# Designing a minibinder against a Nocardiaceae DUF4357 protein

The target is a DUF4357 domain-containing protein from Nocardiaceae, and the sequence used may represent a single domain.

Target sequence: MGRKPAEDMQLLLRLGLLKPSQVLRFPQPRKGLTHKAIVESDGTLRFQNTRYHSPTGAANAAAGTSNNGWLAWRLADGRNLDALRAKARKEMKRK

The starting binder has 77 residues and three main helices: SNEANMTPGQLRFRRFRRRMRKAVRKVIKENPGLSPEELAKKFQKKYMKKFRKDMQGMKMGPQQFYETALDVVKSEL

Folding the sequences together gives this model.
């Protein structure tokens, strides 16, 4: 969980670690569900036709209970958004 | 997606967010010029008790309530 989640999502887009229109998946295996959200160009996530300004907002809407969206939302390769955020921060420190 | 394809938890959260949005609009109107973070904090102070049952049903603590309010504030600004 970040203090400024919109800035972190925008950083991931700026660095090319996320793409606009990319589909993220949130599996709930015990419930037999996998939720999908779409990354928007402004760094918001669209879930069921609502824009959420943080990954946690979208994850809470998907699960109907509190979640850490940085851990919940995954790329197709299995990495979650928090792993991408860690990579982005490492890339920014290289300079 | 329409409501027919939502889980009961998803419907509960959607209705909660809709109720929160109405109250957030009042806080924004009453506090012109505050940042989204300041507005969400004022909203939390004024309204969190009113949403206690919603929070319990969604296992939402005070920090998650604040983050939800901030999301709604950003959507309304």
């Amino acid at each position: 969980m970040g203090r400024k989640p919109a800035e972190d999502m925008q950083l991931l887009l700026r660095l090319g670690l996320l793409k606009p229109s990319q589909v993220l998946r949130f599996p709930q295996p015990r419930k037999g569900l996998t939720h999908k959200a779409i990354v928007e160009s402004d760094g918001t996530l669209r879930f069921q036709n609502t824009r959420y300004h943080s990954p946690t907002g979208a994850a809470n809407a998907a699960a109907g209970t509190s979640n850490n969206g940085w851990l919940a939302w995954r790329l197709a390769d299995g990495r979650n958004l928090d792993a991408l955020r860690a990579k982005a921060r490492k890339e920014m420190k290289r300079k | 997606s329409n409501e027919a394809n939502m889980t009961p938890g998803q419907l509960r959260f959607r209705r909660f967010r809709r109720r929160m949005r109405k109250a957030v609009r009042k806080v924004i109107k009453e506090n012109p010029g505050l940042s989204p973070e300041e507005l969400a904090k004022k909203f939390q102070k004024k309204y969190m008790k009113k949403f206690r049952k919603d929070m319990q049903g969604m296992k939402m603590g005070p920090q998650q309530f604040y983050e939800t309010a901030l999301d709604v504030v950003k959507s309304e600004l």

The target's site includes a helical stretch from Thr56 to Ala62, strand residues His35 and Tyr52, and loops carrying Gln48, His53 and Gly64 to Asn67. All structures and outcomes here come from computation, and none has been checked by experiment.

Each design mutates the template, the best binder so far, and is compared with it. Mutated positions always belong to the binder.

## Phenylalanine 13 to isoleucine, methionine 58 to histidine, aspartate 71 to glutamine

Phe13, in helix 1, rests against target Asn60 and Ala61. The backbone of Met58, in helix 2, hydrogen-bonds to target Thr65 and Ser66. Asp71, in helix 3, lies against target Tyr52 and His53 and bonds to the backbone of His53 and Ser54.

Predicted binding after these mutations is far worse than the template's. No reliable pose emerges, and with all three helices altered, the cause cannot be singled out.

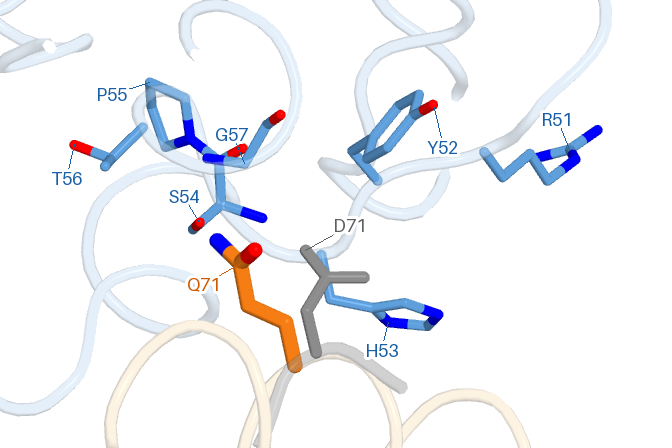
Aspartate 71 to glutamine, overlaid on the template's pose near target Tyr52, His53 and Ser54, with the old side chain gray, the new one orange and the target blue. In every panel, a dashed line is a polar contact in that particular model; the description keeps to bonds found in a majority of the models.

## Arginine 12 to alanine, phenylalanine 13 to alanine, lysine 59 to leucine

Arg12, in helix 1, hydrogen-bonds to the backbone of target Gly64, while Phe13 covers target Asn60 and Ala61. Loop residue Lys59 bonds through its backbone to target Ser66.

Once these mutations are introduced, the design is predicted to be a much weaker binder. Its placement is uncertain, plausibly because two alanines leave helix 1 too little surface to grip with.

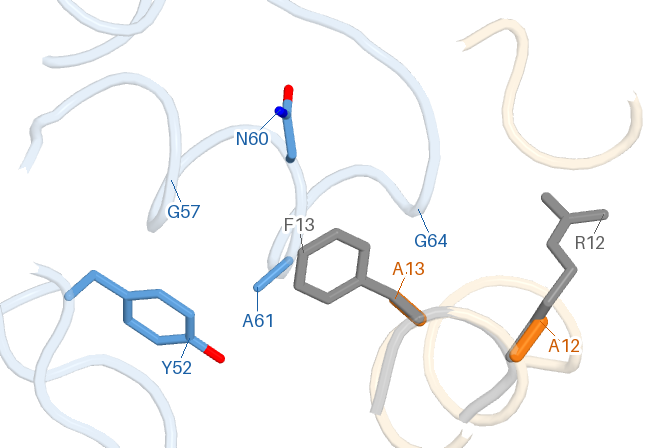
Arginine 12 and phenylalanine 13 to alanine, overlaid on the template's pose near target Asn60, Ala61 and Gly64.

## Serine 1 to tyrosine, glutamine 10 to glycine

Terminal Ser1 only grazes target Gln48 and Asn49. Gln10, in helix 1, hydrogen-bonds to target His35, Gln48 and the backbone of Ala62, which it also lies against.

Swapped into the template, this pair severely impairs modelled binding, leaving no dependable pose. Glycine is the likelier cause, since it removes the bonding side chain and tends to destabilize helices.

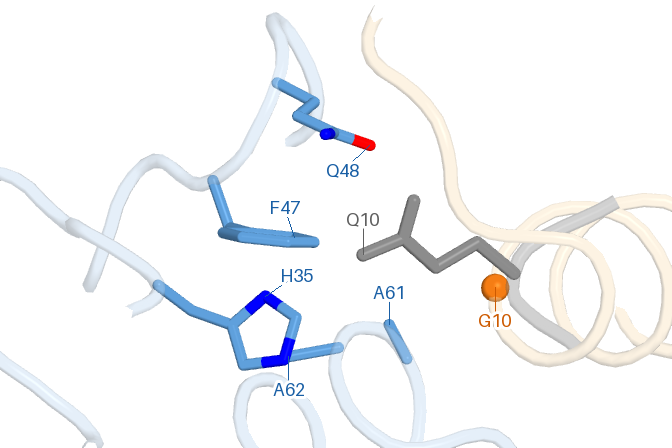
Glutamine 10 to glycine, with target His35, Gln48 and Ala62.

## Methionine 58 to phenylalanine, glutamate 67 to arginine, aspartate 71 to glutamate

Met58 bonds to target Thr65 and Ser66, and Asp71 to the backbone of target His53 and Ser54. Glu67, in helix 3, brushes target Thr56.

Computed binding falls far below the template's. Phe58 keeps the backbone bonds and adds contact with target Gly64 and Thr65, while Glu71 retains aspartate's contacts and gains a bond to target Ser54. Arg67 finds no lasting partner, and binder Arg12 loses its bond. These modest shifts do not explain so large a drop.

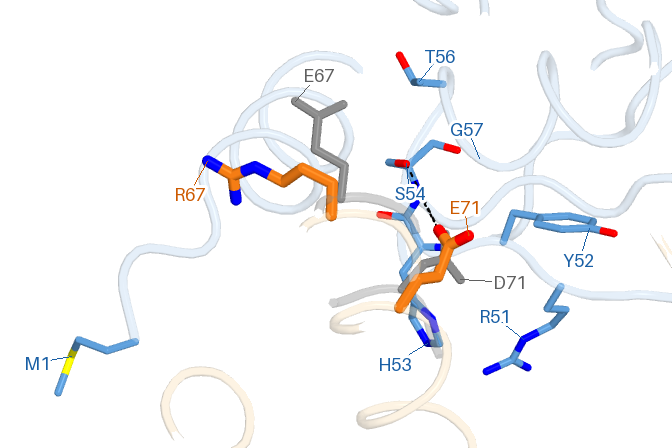
Aspartate 71 to glutamate and glutamate 67 to arginine, with target Tyr52, His53, Ser54 and Thr56.

## Phenylalanine 13 to glutamate, aspartate 71 to glutamate, serine 75 to threonine

Phe13 covers target Asn60 and Ala61. In helix 3, Asp71 and Ser75 both hydrogen-bond to target His53.

With these mutations, the design is expected to bind much more weakly, and it has no trustworthy pose. Placing a charge against the methyl group of target Ala61 may be costly, although the helix 3 mutations could contribute.

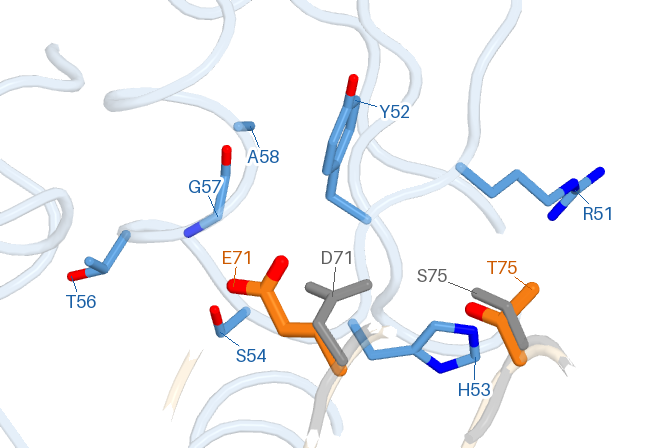
Aspartate 71 to glutamate and serine 75 to threonine, overlaid on the template's pose near target Tyr52, His53 and Ser54.

## Glycine 61 to valine, lysine 74 to methionine

Loop residue Gly61 has no consistent target contact. Lys74, in helix 3, leans on target His53.

The two mutations leave predicted binding essentially unaltered, and the template stays. Val61 also lacks a partner, while Met74 preserves the His53 contact, suggesting that it needs lysine's hydrocarbon stem more than its charge.

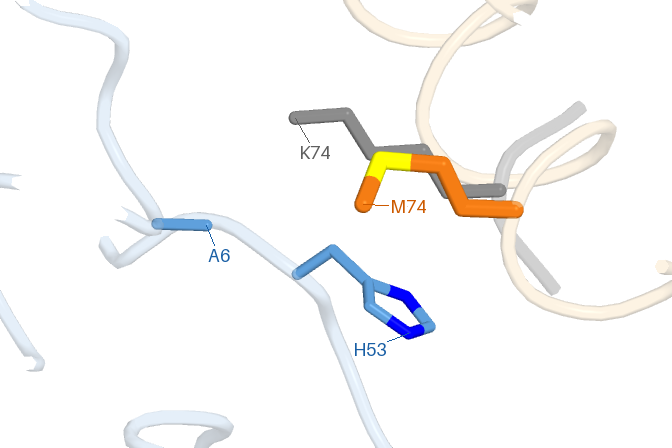
Lysine 74 to methionine, with target Ala6 and His53.

## Arginine 12 to tyrosine, glutamate 67 to methionine, lysine 74 to glutamate

Arg12 bonds to the backbone of target Gly64, Glu67 skims target Thr56, and Lys74 meets target His53.

Modelled binding is on par with the template's, so nothing is carried forward. Tyr12 loses the bond, Met67 reaches target Pro5, and Glu74 still meets His53 despite the reversed charge. Binder Met58 gains contact with target Thr65, and binder Gln64 bonds to target Asn60 and Asn67. Gains and losses may cancel.

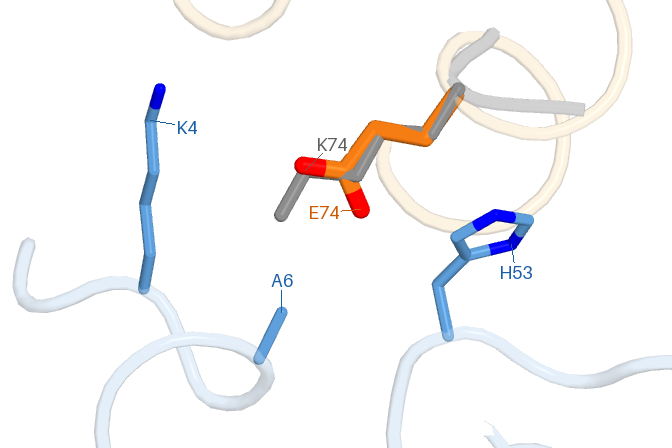
Lysine 74 to glutamate, with target Lys4, Ala6 and His53.

## Phenylalanine 13 to tyrosine, lysine 74 to glutamine

Phe13 sits against target Asn60 and Ala61, and Lys74 against target His53.

Once both mutations are in, the design is predicted to bind more tightly, and it becomes the template. Both new residues keep the old contacts. Tyrosine preserves the flat ring and adds a hydroxyl that may suit the partly polar surroundings, but the contacts do not reveal which mutation helps.

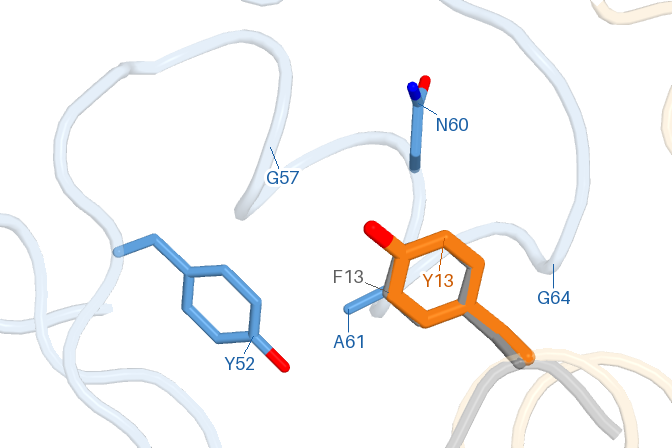
Phenylalanine 13 to tyrosine, with target Tyr52, Asn60 and Ala61.

## Tyrosine 13 to methionine, glutamine 63 to lysine, valine 73 to isoleucine

Tyr13 covers target Asn60 and Ala61. Gln63 and Val73, in helix 3, have no regular target partners.

This set impairs computed binding. Met13 keeps target Asn60 but trades Ala61 for Gly64 and Thr65, and binder Gln64 loses a bond to target Ser66. Lys63 and Ile73 remain unengaged. A flexible chain probably replaces the ring poorly.

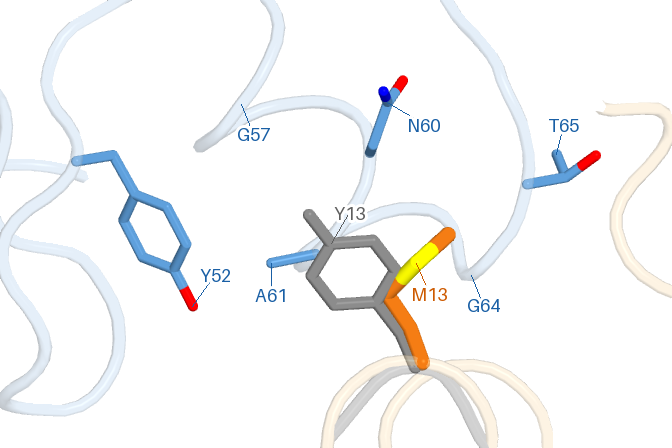
Tyrosine 13 to methionine, with target Asn60, Ala61, Gly64 and Thr65.

## Glutamine 10 to serine, glutamate 67 to aspartate

Gln10 bonds to target His35, Gln48 and Ala62. Glu67 has no stable contact in this template.

Predicted binding is far worse than the template's, with no well-defined pose. Serine can form hydrogen bonds but is probably too short to reach glutamine's partners. Both replacements also favor helices less.

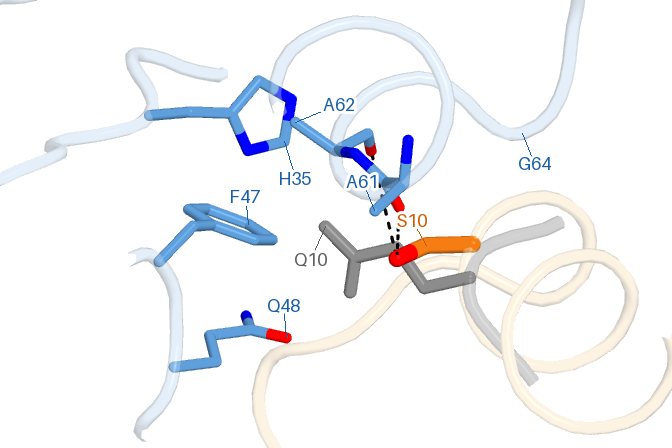
Glutamine 10 to serine, with target His35, Gln48 and Ala62.

## Tyrosine 13 to tryptophan, arginine 17 to valine, methionine 60 to aspartate

In helix 1, Tyr13 meets target Asn60 and Ala61, and Arg17 lies along target Tyr52. Loop residue Met60 grazes target Asn60 and Ser66.

These mutations make a weaker binder in the model. Trp13 exchanges target Ala61 for Gly64 and Thr65, while Val17 and Asp60 lose touch with the target. Binder Met58 gains contact with target Ser66, but binder Gln10 loses its bonds to target His35 and Gln48 and its fit against Ala62. The larger ring may displace helix 1, and valine seems too short for Tyr52.

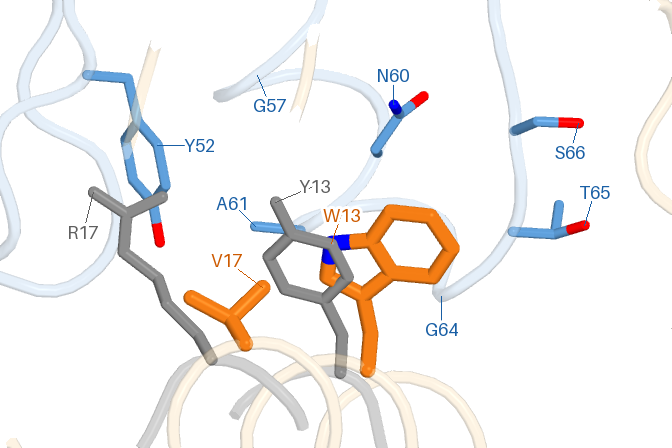
Tyrosine 13 to tryptophan and arginine 17 to valine, with target Tyr52, Asn60, Gly64 and Thr65.

## Arginine 17 to glutamine, aspartate 71 to tyrosine

Arg17 and Asp71 both touch target Tyr52, and Asp71 also bonds to target His53.

The pair sharply reduces expected binding, and no convincing pose remains. Both contacts with Tyr52 are disturbed at once, and a bulky ring is unlikely to mimic a small carboxylate bonding to the target's backbone.

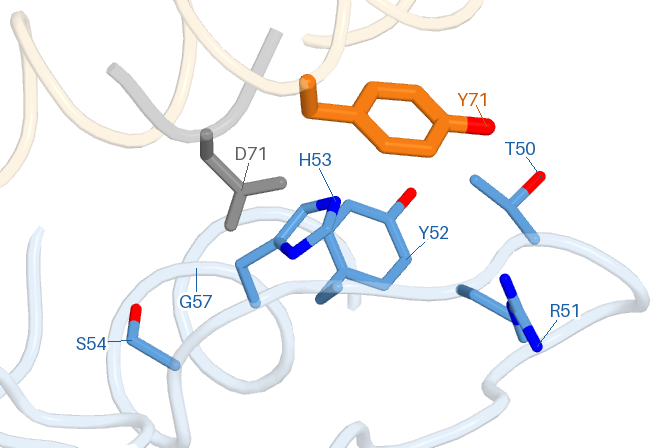
Aspartate 71 to tyrosine, with target Tyr52, His53 and Ser54.

## Methionine 58 to tryptophan, aspartate 71 to valine, glutamine 74 to methionine

Met58's backbone bonds to target Thr65 and Ser66. Asp71 bonds to target His53, which Gln74 also touches.

Modelled binding is much worse than the template's, and the pose is unresolved. Met74 was tolerated earlier, so suspicion falls on valine, whose side chain cannot hydrogen-bond, or on tryptophan's bulk.

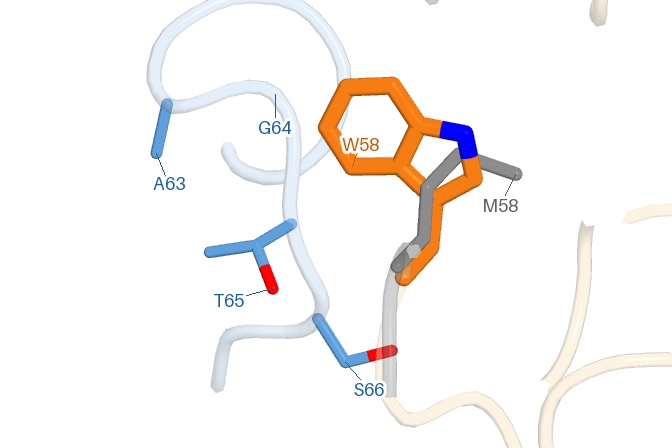
Methionine 58 to tryptophan, overlaid on the template's pose near target Gly64, Thr65 and Ser66.

## Glutamine 10 to methionine, methionine 60 to glutamine

Gln10 bonds to target His35, Gln48 and Ala62, while Met60 brushes target Asn60 and Ser66.

After this exchange, the design is predicted to be a far weaker binder. Gln60 touches the same residues just as lightly. Met10 still reaches target Ala62 but makes no hydrogen bonds, and binder Met6 loses target Gln48. Similar length apparently cannot substitute for the amide.

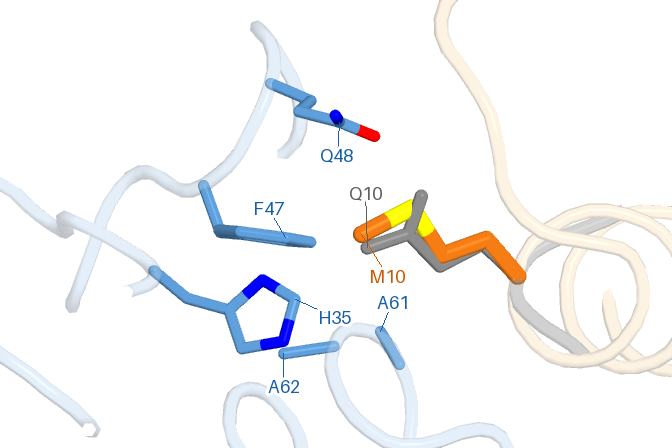
Glutamine 10 to methionine, with target His35, Gln48 and Ala62.

## Arginine 21 to lysine, methionine 58 to leucine, glutamine 64 to asparagine

Arg21, in helix 1, has no lasting target contact. Met58's backbone bonds to target Thr65 and Ser66. Gln64, in helix 3, bonds to target Asn60, Ser66 and the backbone of Asn67.

Together these mutations boost computed binding, giving a new template. Lys21 stays unengaged, Leu58 keeps the backbone pairing with target Ser66, and Asn64 retains glutamine's bonds while nestling against Ser66. Binder Glu37 now meets target Lys4, and binder Glu67 and Thr68 bond to target Thr56 and Asn60 respectively. Binder Gln10 loses its bond to target His35 and its fit against Ala62. The shorter amide may draw helix 3 closer, though no design isolates it.

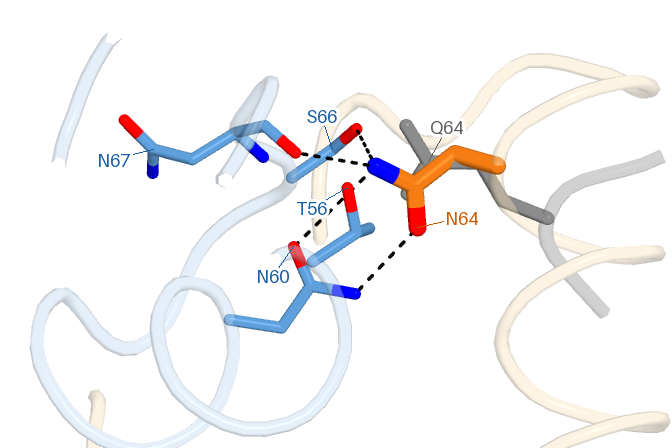
Glutamine 64 to asparagine, with target Asn60, Ser66 and Asn67.

## Leucine 58 to methionine, methionine 60 to leucine, aspartate 71 to tyrosine

Leu58 pairs with the backbone of target Ser66, and Met60 skims target Asn60 and Ser66. Asp71 touches target Tyr52 and bonds to target His53 and Ser54.

Predicted binding is far below the template's. Met58 regains a bond to target Thr65, Leu60 grazes only Asn60, and binder Gln10 settles against target Ala62. Tyr71 lies against target Pro5 and Ser54 without any of aspartate's bonds, probably the main cost. Binder Glu37 also loses target Lys4, and binder Asn64 loosens its hold on target Ser66 and Asn67.

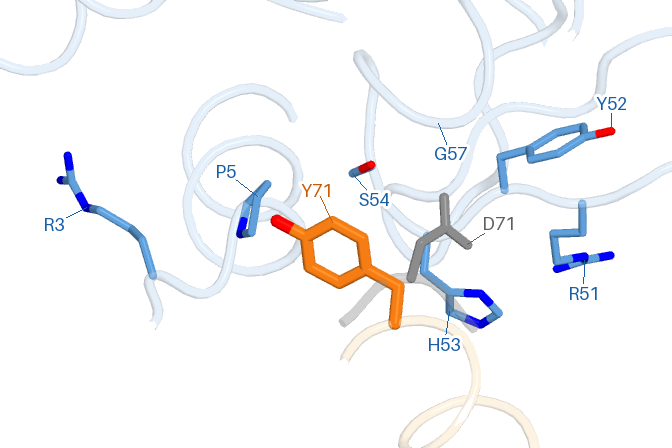
Aspartate 71 to tyrosine, with target Pro5, Tyr52, His53 and Ser54.

## Phenylalanine 16 to methionine, glutamate 30 to lysine, leucine 77 to glutamine

Phe16 and Glu30, in helix 1, and terminal Leu77 make no sustained contact with the target.

With these mutations, the design is expected to bind more tightly and becomes the template. None of the new residues engages the target. Binder Asp71 and Ser75 even lose some contact with target His53, and Asp71 its bond to target Ser54. The contacts do not explain the gain, which might arise within the binder's own fold.

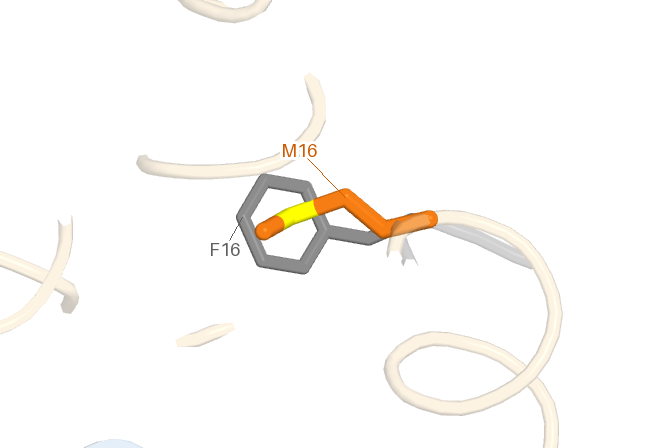
Phenylalanine 16 to methionine, with no target residue close enough to be drawn.

## What this target wants from a binder

The last template is the best design overall: SNEANMTPGQLRYRRMRRRMKKAVRKVIKKNPGLSPEELAKKFQKKYMKKFRKDMQGLKMGPQNFYETALDVVQSEQ

It carries Tyr13, Met16, Lys21, Lys30, Leu58, Asn64, Gln74 and Gln77. Its interface is confidently modelled, and its predicted binding is far better than the starting binder's.

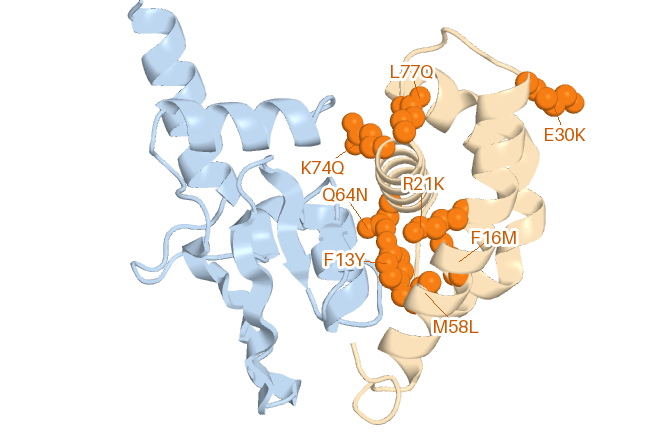
The final complex, with the target pale blue, the binder pale orange and side chains that differ from the start as orange spheres.

On binder helix 1, the predictions favor glutamine at position 10, bonding to the backbone of target Ala62, and a single aromatic ring at 13, over target Asn60 and Ala61. The long Arg17 side chain supplies contact with target Tyr52. On helix 2, Leu58 offers its backbone to target Thr65 and Ser66, and Glu37 meets target Lys4.

On helix 3, they favor compact polar groups: Asn64 for target Asn60, Ser66 and Asn67, Thr68 for Asn60, and Asp71 for the backbone of His53. Binder Glu67 bonds to target Thr56, and Leu70 covers target Pro5. Position 74, against target His53, accepts charged, polar or nonpolar chains.

The predictions argue against replacing Gln10 or Asp71, even with the similar glutamate at 71, and against anything tried at 13 other than tyrosine or phenylalanine. Aromatic residues at 58 also fare badly, but always alongside a mutation at 71. Since every design combines mutations, these preferences are inferred from recurring patterns.